# Reading a nanobody interface with an MmcQ/YjbR protein

The starting design is a 117-residue nanobody modelled against an MmcQ/YjbR family DNA-binding protein from Actinomycetes. All structures and outcomes are computed rather than measured, with each effect judged by comparing predicted interfaces.

Target: MATWDDVRRIALGLPDVAETRPGEWRAPRGLVVWERPLRKADLEFLGDDAPTGPILGARTPDVETQQALVTEEPEVFFVTPHFHGYPGVLVLLDAIDADRLEELVVEAWSTRVPAKVAGPVVAERARLARERADRGP

Starting nanobody: EVQLVESGGGLVQTGGSLRLSCTASGSIYYIDSMGWYRQVPGTQYELVAGIRSDGSTNYEDSVKGRFTISRDNAKNTLYLQMNSLKPEDTGMYYCAGRRKGSFQFSWGQGTQVTVSS

Structure prediction before any mutation:
Amino acid sequence: MATWDDVRRIALGLPDVAETRPGEWRAPRGLVVWERPLRKADLEFLGDDAPTGPILGARTPDVETQQALVTEEPEVFFVTPHFHGYPGVLVLLDAIDADRLEELVVEAWSTRVPAKVAGPVVAERARLARERADRGP
Amino acid sequence: EVQLVESGGGLVQTGGSLRLSCTASGSIYYIDSMGWYRQVPGTQYELVAGIRSDGSTNYEDSVKGRFTISRDNAKNTLYLQMNSLKPEDTGMYYCAGRRKGSFQFSWGQGTQVTVSS
């Protein structure tokens, strides 16, 4: 289970990210992640199934990534019609762990900065992931 | 998931009327929530009108009093009656429906509504 403190710590730990308004974390090319409570239309659409916990919006690289997240991990990720065709996803903070949240936030951030800023961070994380895989659990 | 197909769009002058239909490939009895959405170019989709299985409705403020949503479970069809149309109503209109207990929803291909001045 992740918290807003986790979101803030992870987002502000990335190059060129700032909290430009309360609950909005932006990089030079736009929003990375943001607080996204359900709006009236979302509540009407979801009815009694509407989640009541904290909800994070996160940029995705593309709509294909959004659809994959929602399909493969529906207990963590969802969208409403407002997000249809938009490269972003809604995240149930009470359902995501901090490691998964970091992966999500870094990927969102990488879409919002120049490649020369993103590249070293992405490469280092990929290197560390390979080291963990080579060692096994 | 149930497939949704919209129809009834077209070109109409300011003040005119259109009736949109959204027909499901199967029973809509288990679909708790259905609605019509439209996109302002360059933006995300916004709700135009929604209806729940219990008959309760919700409308965007700009269409209230002019548009009427209705649902016919026997025909597996959702309708949107659009009266007193304005150029601002121009857009691609999509139907969406969600089963109770799921975040997954069906989304149609859209029908174009164009309101000329």

Numbering runs sequentially along each chain, not by an antibody scheme. Residues belong to the binder unless marked as the target's.

The nanobody's CDR3 loop lies over target Phe45, Leu46, Asp49, Pro51 and Phe78 to Pro81. Framework residues Tyr37, Gln44, Tyr45 and Trp107 meet the target around Pro81, His82 and His84. Each mutant is compared with the parent sequence, the best design so far.

## Lysine in place of Asn58, tyrosine in place of Ser102

Asn58 in CDR2 rests against target Glu44, while Ser102 in CDR3 grazes target Asp49. Does this pair bring a gain, a loss or no real change in binding?

Prediction: A loss. Both new residues keep the old contacts, and Arg52 adds a hydrogen bond to the target's Glu44 backbone. Repulsion between Lys58 and nearby target Lys40 is possible, but neither substitution is isolated.

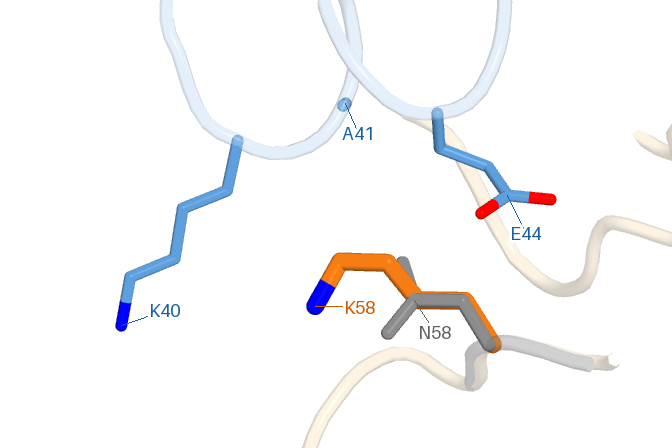
Lysine in place of Asn58 near target Lys40, Ala41 and Glu44, with the old side chain gray, the new one orange and target residues blue. Here and below, any dashes link polar atoms that lie close in one sampled model; the text goes by what most predictions agree on, which may be fewer bonds.

## Serine in place of Arg98, tyrosine in place of Gly101, threonine in place of Phe103

In CDR3, Arg98 forms a salt bridge with target Asp49 and hydrogen-bonds to the backbone of target Phe45 and Leu46. Gly101's backbone bonds to target Asp49, and Phe103 covers target Leu46, Pro51 and Phe78. Do these substitutions weaken or strengthen binding?

Prediction: They weaken it greatly, leaving no reliable docking. Losing both a charge pair and a hydrophobic cover is a plausible cause.

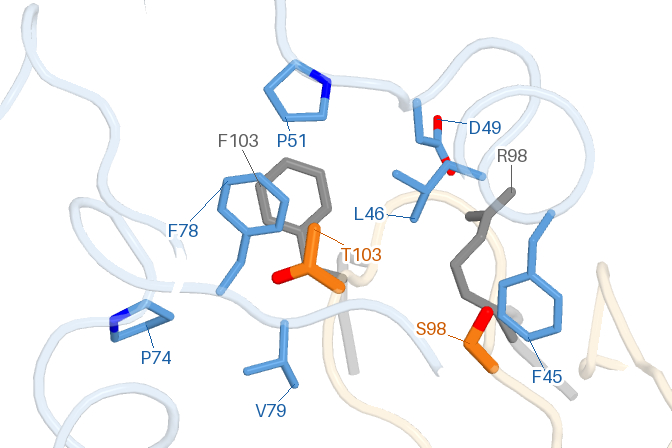
Serine in place of Arg98 and threonine in place of Phe103, near target Phe45, Leu46, Asp49 and Phe78.

## Phenylalanine in place of Arg98

Here only Arg98 changes, with its links to target Phe45, Leu46 and Asp49. What is the verdict?

Prediction: Strongly detrimental, and the model cannot place the binder with confidence. A phenyl ring offers bulk but no charge or hydrogen-bond donors, so arginine's polar tip probably matters.

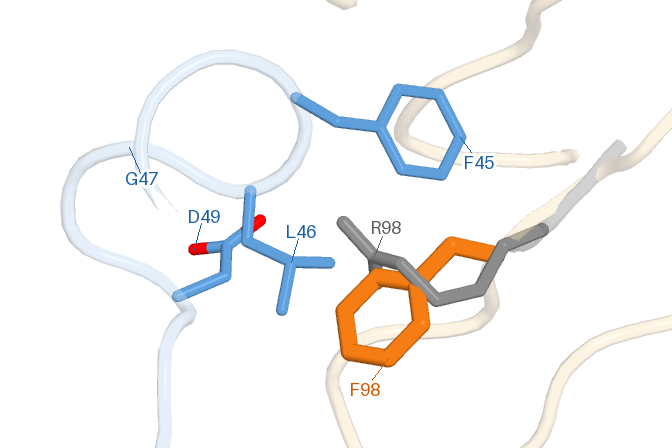
Phenylalanine in place of Arg98 beside target Phe45, Leu46, Gly47 and Asp49.

## Isoleucine in place of Thr57

Thr57 in CDR2 has no consistent contact with the target. Is binding enhanced in this mutant?

Prediction: No, it is essentially unaltered. Isoleucine also stays clear of the target, and the parent sequence is retained.

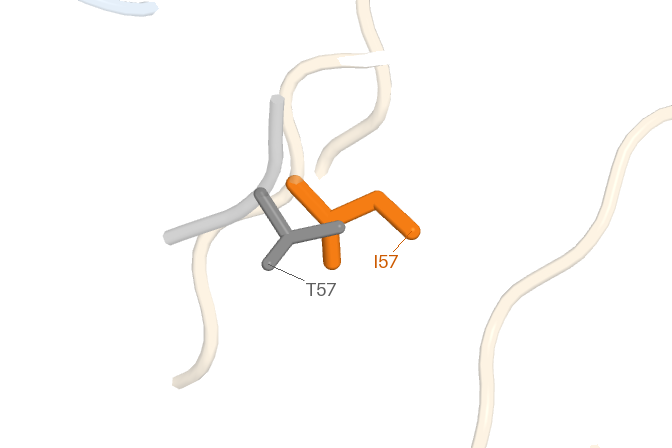
Isoleucine in place of Thr57, with no target residue close enough to draw.

## Alanine in place of Ser33, proline in place of Lys100, aspartate in place of Phe105

Ser33 in CDR1 touches target Phe45 and hydrogen-bonds to its backbone. In CDR3, Lys100 brushes target Asp48 and Asp49, and Phe105 sits on target Phe45, Val79, Thr80 and Pro81. Gain, loss or no real change?

Prediction: A large loss, with no dependable binding pose. Aspartate suits that largely nonpolar patch poorly, though the missing serine hydroxyl or a proline-constrained loop could also contribute.

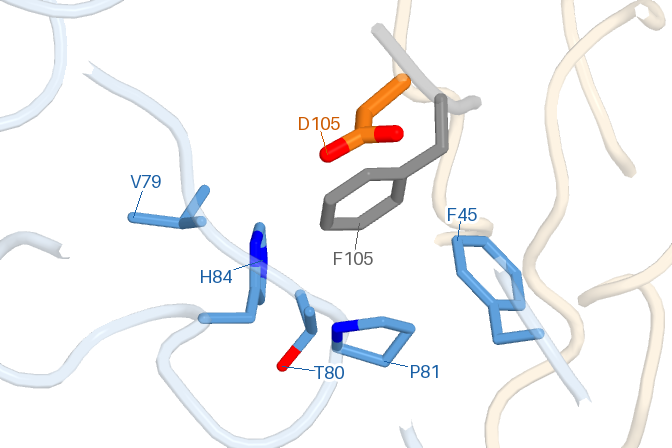
Aspartate in place of Phe105, laid onto the parent's pose near target Phe45, Val79, Thr80 and Pro81.

## Tyrosine in place of Phe103

Phe103 lies against target Leu46, Pro51 and Phe78. Does adding a hydroxyl weaken or strengthen binding?

Prediction: Neither; it holds steady. Tyrosine keeps those contacts and hydrogen-bonds to the target's Asp49 backbone. The new bond may merely replace one to water, and the parent sequence stays.

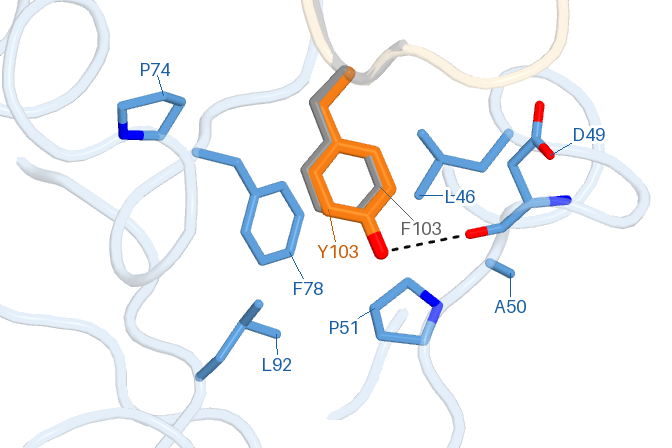
Tyrosine in place of Phe103 among target Leu46, Asp49, Pro51 and Phe78.

## Arginine in place of Ser33, histidine in place of Phe105

Both old residues touch target Phe45, and Phe105 also spans target Val79 to Pro81. What is the verdict on this pair?

Prediction: Highly detrimental, and the docking becomes uncertain. Arginine may crowd a site that fits serine, or histidine may be too polar for the patch.

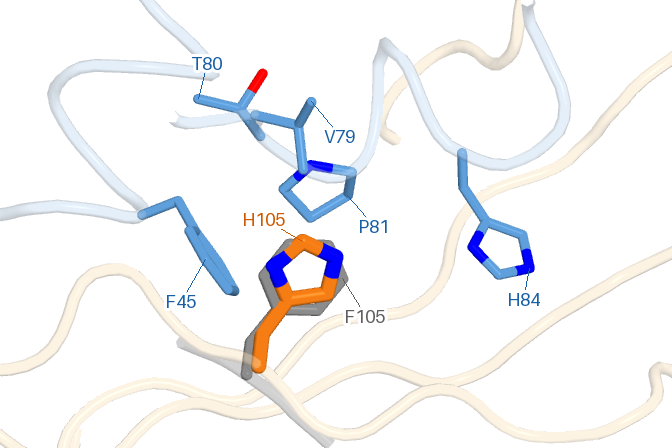
Histidine in place of Phe105 near target Phe45, Val79, Thr80 and Pro81.

## Glutamate in place of Gly101

Gly101 hydrogen-bonds to target Asp49 through its backbone. Does glutamate enhance binding?

Prediction: No, binding is about the same, and the parent sequence stands. The bond survives, presumably because it needs no particular side chain.

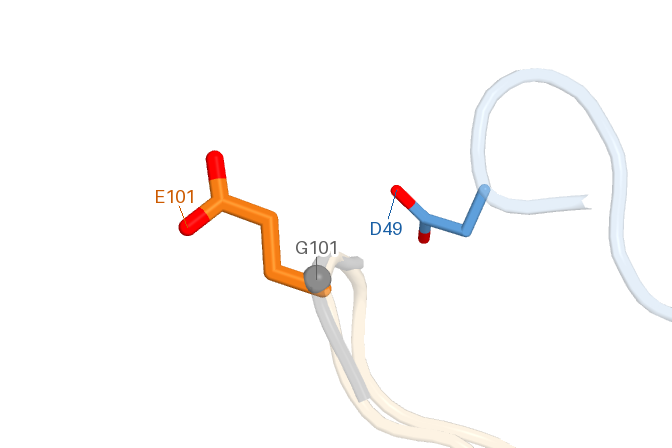
Glutamate in place of Gly101 beside target Asp49.

## Leucine in place of Ser33, lysine in place of Arg98, threonine in place of Phe103

Ser33 and Arg98 hydrogen-bond to the target backbone around Phe45, while Phe103 covers target Leu46, Pro51 and Phe78. Say all three change: gain, loss or no real change?

Prediction: A large loss. Lys98 keeps the salt bridge to target Asp49, but the backbone bonds from positions 33 and 98 vanish, and Thr103 misses target Pro51. Arg52 gains a bond to target Glu44. Preserving the charge pair appears insufficient when so much else goes.

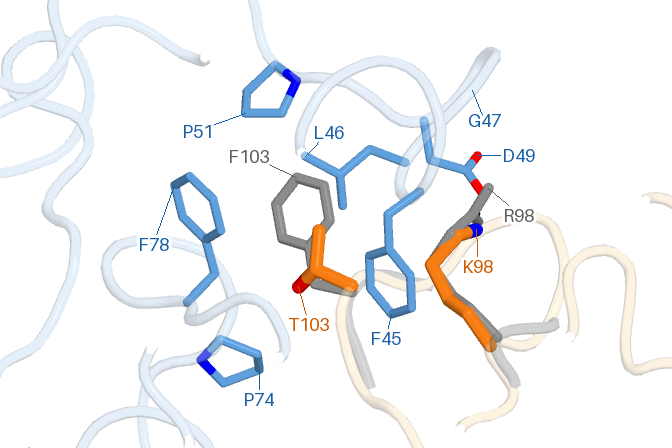
Lysine in place of Arg98 and threonine in place of Phe103, near target Phe45, Leu46, Asp49 and Pro51.

## Arginine in place of Ser102

Ser102 makes only glancing contact with target Asp49. Does a positive charge here weaken or strengthen binding?

Prediction: Neither. Arginine remains just as peripheral and forms no salt bridge, so the parent sequence is kept.

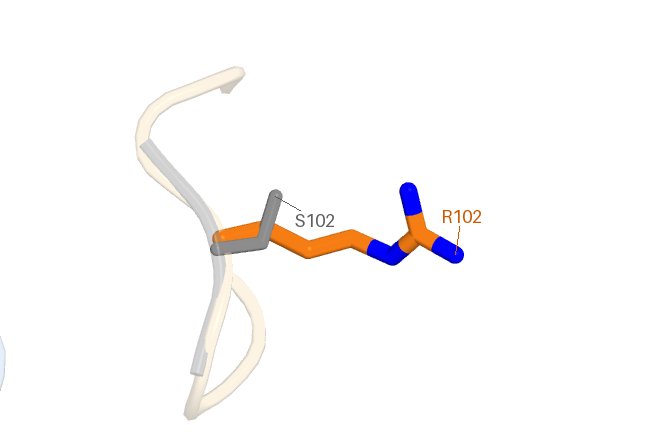
Arginine in place of Ser102, with no target residue close enough to draw.

## Tyrosine in place of Asn58, arginine in place of Gln104

Asn58 touches target Glu44, and Gln104 in CDR3 hydrogen-bonds to the target's Val70 backbone. What is the verdict?

Prediction: Beneficial, and this mutant becomes the parent sequence. Tyr58 reaches target Glu44 and Phe45, while Arg104 bonds to target Thr71. Tyr37 also picks up target Phe45, and Phe103 picks up target Asp49. Broader packing may explain the gain, though either substitution could be responsible.

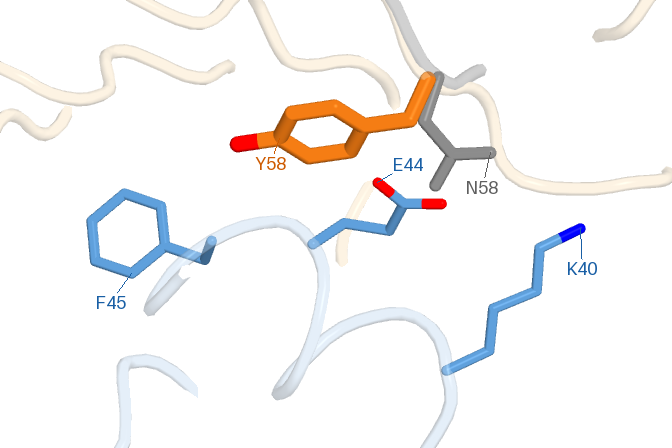
Tyrosine in place of Asn58 near target Lys40, Glu44 and Phe45.

## Proline in place of Arg52

Arg52 in CDR2 skims target Glu44 and Leu46 to Asp48. Is binding enhanced by proline?

Prediction: No, it is diminished. Proline makes no lasting target contact, Tyr58 shifts from target Phe45 to Lys40, and Ala96 meets target Phe45. Proline may distort CDR2, or the acidic surface may favor arginine's charge.

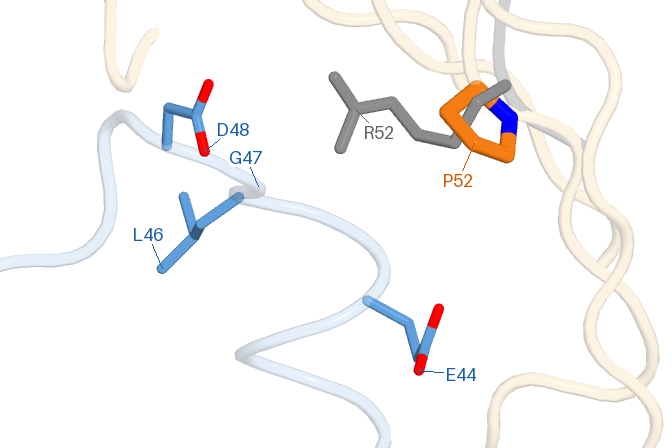
Proline in place of Arg52 near target Glu44, Leu46, Gly47 and Asp48.

## Isoleucine in place of Thr57, alongside Tyr58

Thr57 still lies away from the target, but now has tyrosine as a neighbor. Gain, loss or no real change?

Prediction: A gain, and Ile57 is carried forward. It makes no steady contact itself. Leu47 now meets target Phe45 as Tyr58 leaves it, and Arg52 touches target Gly47 and bonds to the target's Glu44 backbone. Since this substitution was neutral earlier, any benefit seems indirect and dependent on context.

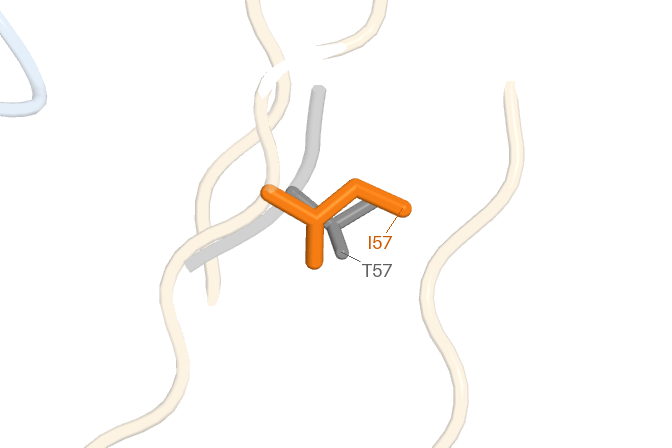
Isoleucine in place of Thr57, with no target residue within drawing range.

## Phenylalanines in place of Tyr29 and Ile31, leucine in place of Phe103

Tyr29 and Ile31 in CDR1 have no stable target contacts, while Phe103 touches target Leu46, Asp49, Pro51 and Phe78. Does this trio weaken or strengthen binding?

Prediction: It strengthens binding, giving a new parent sequence. Leu103 keeps the same partners, and both new phenylalanines stay off the target. Phe105 gains target Leu46, while Arg52 loses its bond to target Glu44. Leucine may let CDR3 settle more snugly, but a CDR1 effect cannot be excluded.

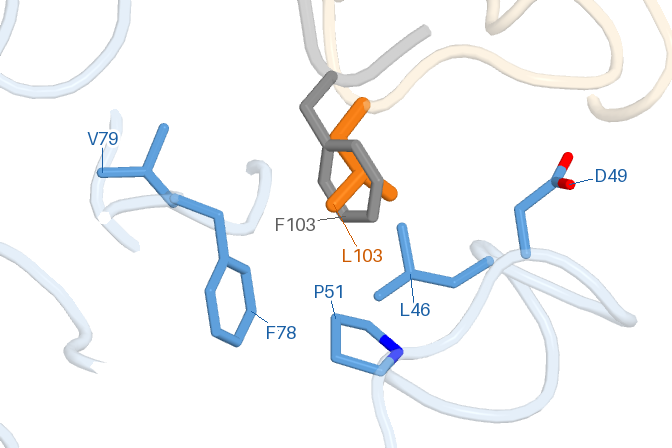
Leucine in place of Phe103 among target Leu46, Asp49, Pro51 and Phe78.

## Lysine in place of Tyr58

Tyr58 now lies along a target helix at Lys40, Ala41 and Glu44. What is the verdict on lysine?

Prediction: Strongly detrimental. Lys58 still touches target Lys40 and Glu44, but brings its charge close to the like charge of target Lys40. Leu47 loses target Phe45 and Leu103 loses target Leu46, despite small additions elsewhere. Repulsion and poorer packing probably combine.

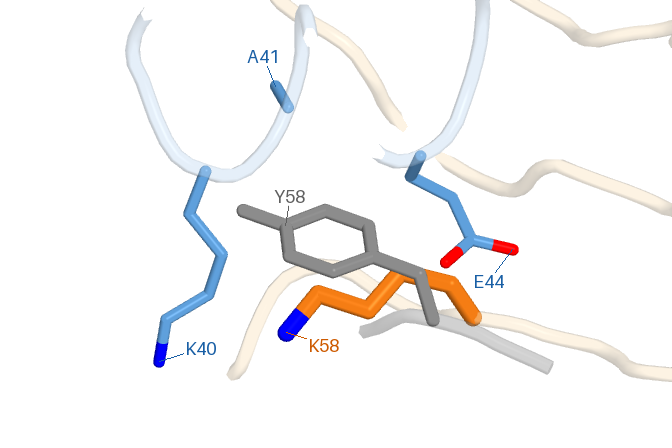
Lysine in place of Tyr58 beside target Lys40, Ala41 and Glu44.

## Asparagine in place of Tyr58

This substitution restores the starting residue where Tyr58 covers target Lys40, Ala41 and Glu44. Is binding enhanced?

Prediction: No, it is diminished, though less than with lysine. Asn58 reaches only target Glu44. Ala96 gains target Phe45, but Leu47 loses it and Arg52 loses target Gly47. This single change suggests that tyrosine's broad ring contributes in its own right.

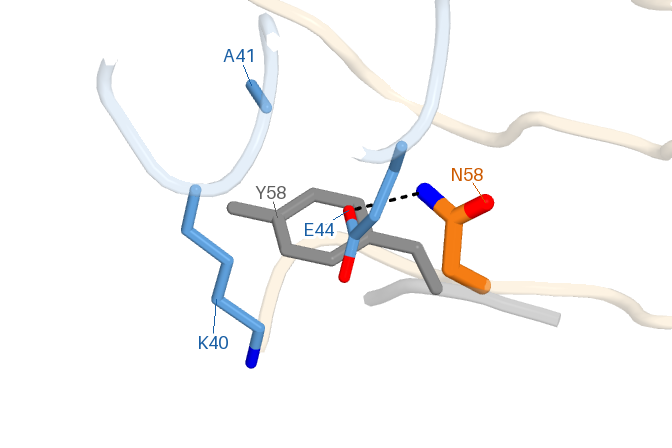
Asparagine in place of Tyr58 beside target Lys40, Ala41 and Glu44.

## What this target wants from a binder

The best design carries Phe29, Phe31, Ile57, Tyr58, Leu103 and Arg104. Its interface is modelled with confidence, and it is predicted to bind far better than the start.

Final nanobody: EVQLVESGGGLVQTGGSLRLSCTASGSIFYFDSMGWYRQVPGTQYELVAGIRSDGSIYYEDSVKGRFTISRDNAKNTLYLQMNSLKPEDTGMYYCAGRRKGSLRFSWGQGTQVTVSS

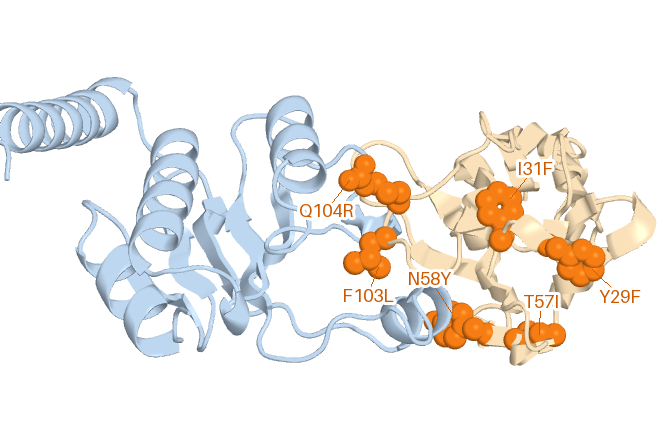
The final complex, with the target pale blue, the binder pale orange and side chains that differ from the start as orange spheres.

The predictions favor arginine at 98, pairing with target Asp49 and bonding to the target backbone at Phe45 and Leu46. They favor tyrosine at 58 along the target helix, and a substantial nonpolar side chain at 103, either leucine or an aromatic ring, over target Leu46, Pro51 and Phe78.

Ser33 and Phe105, both touching target Phe45, look worth keeping, although they change only in combinations. The framework contacts from Tyr37, Gln44, Tyr45 and Trp107 around target Pro81 to His84 persist but are untested. Positions 101 and 102 appear more tolerant.

The predictions disfavor phenylalanine at 98, proline at 52, and asparagine at 58 or, worse, lysine there beside target Lys40. Combinations that put polar residues at 105 or threonine at 103 also fare badly in the models.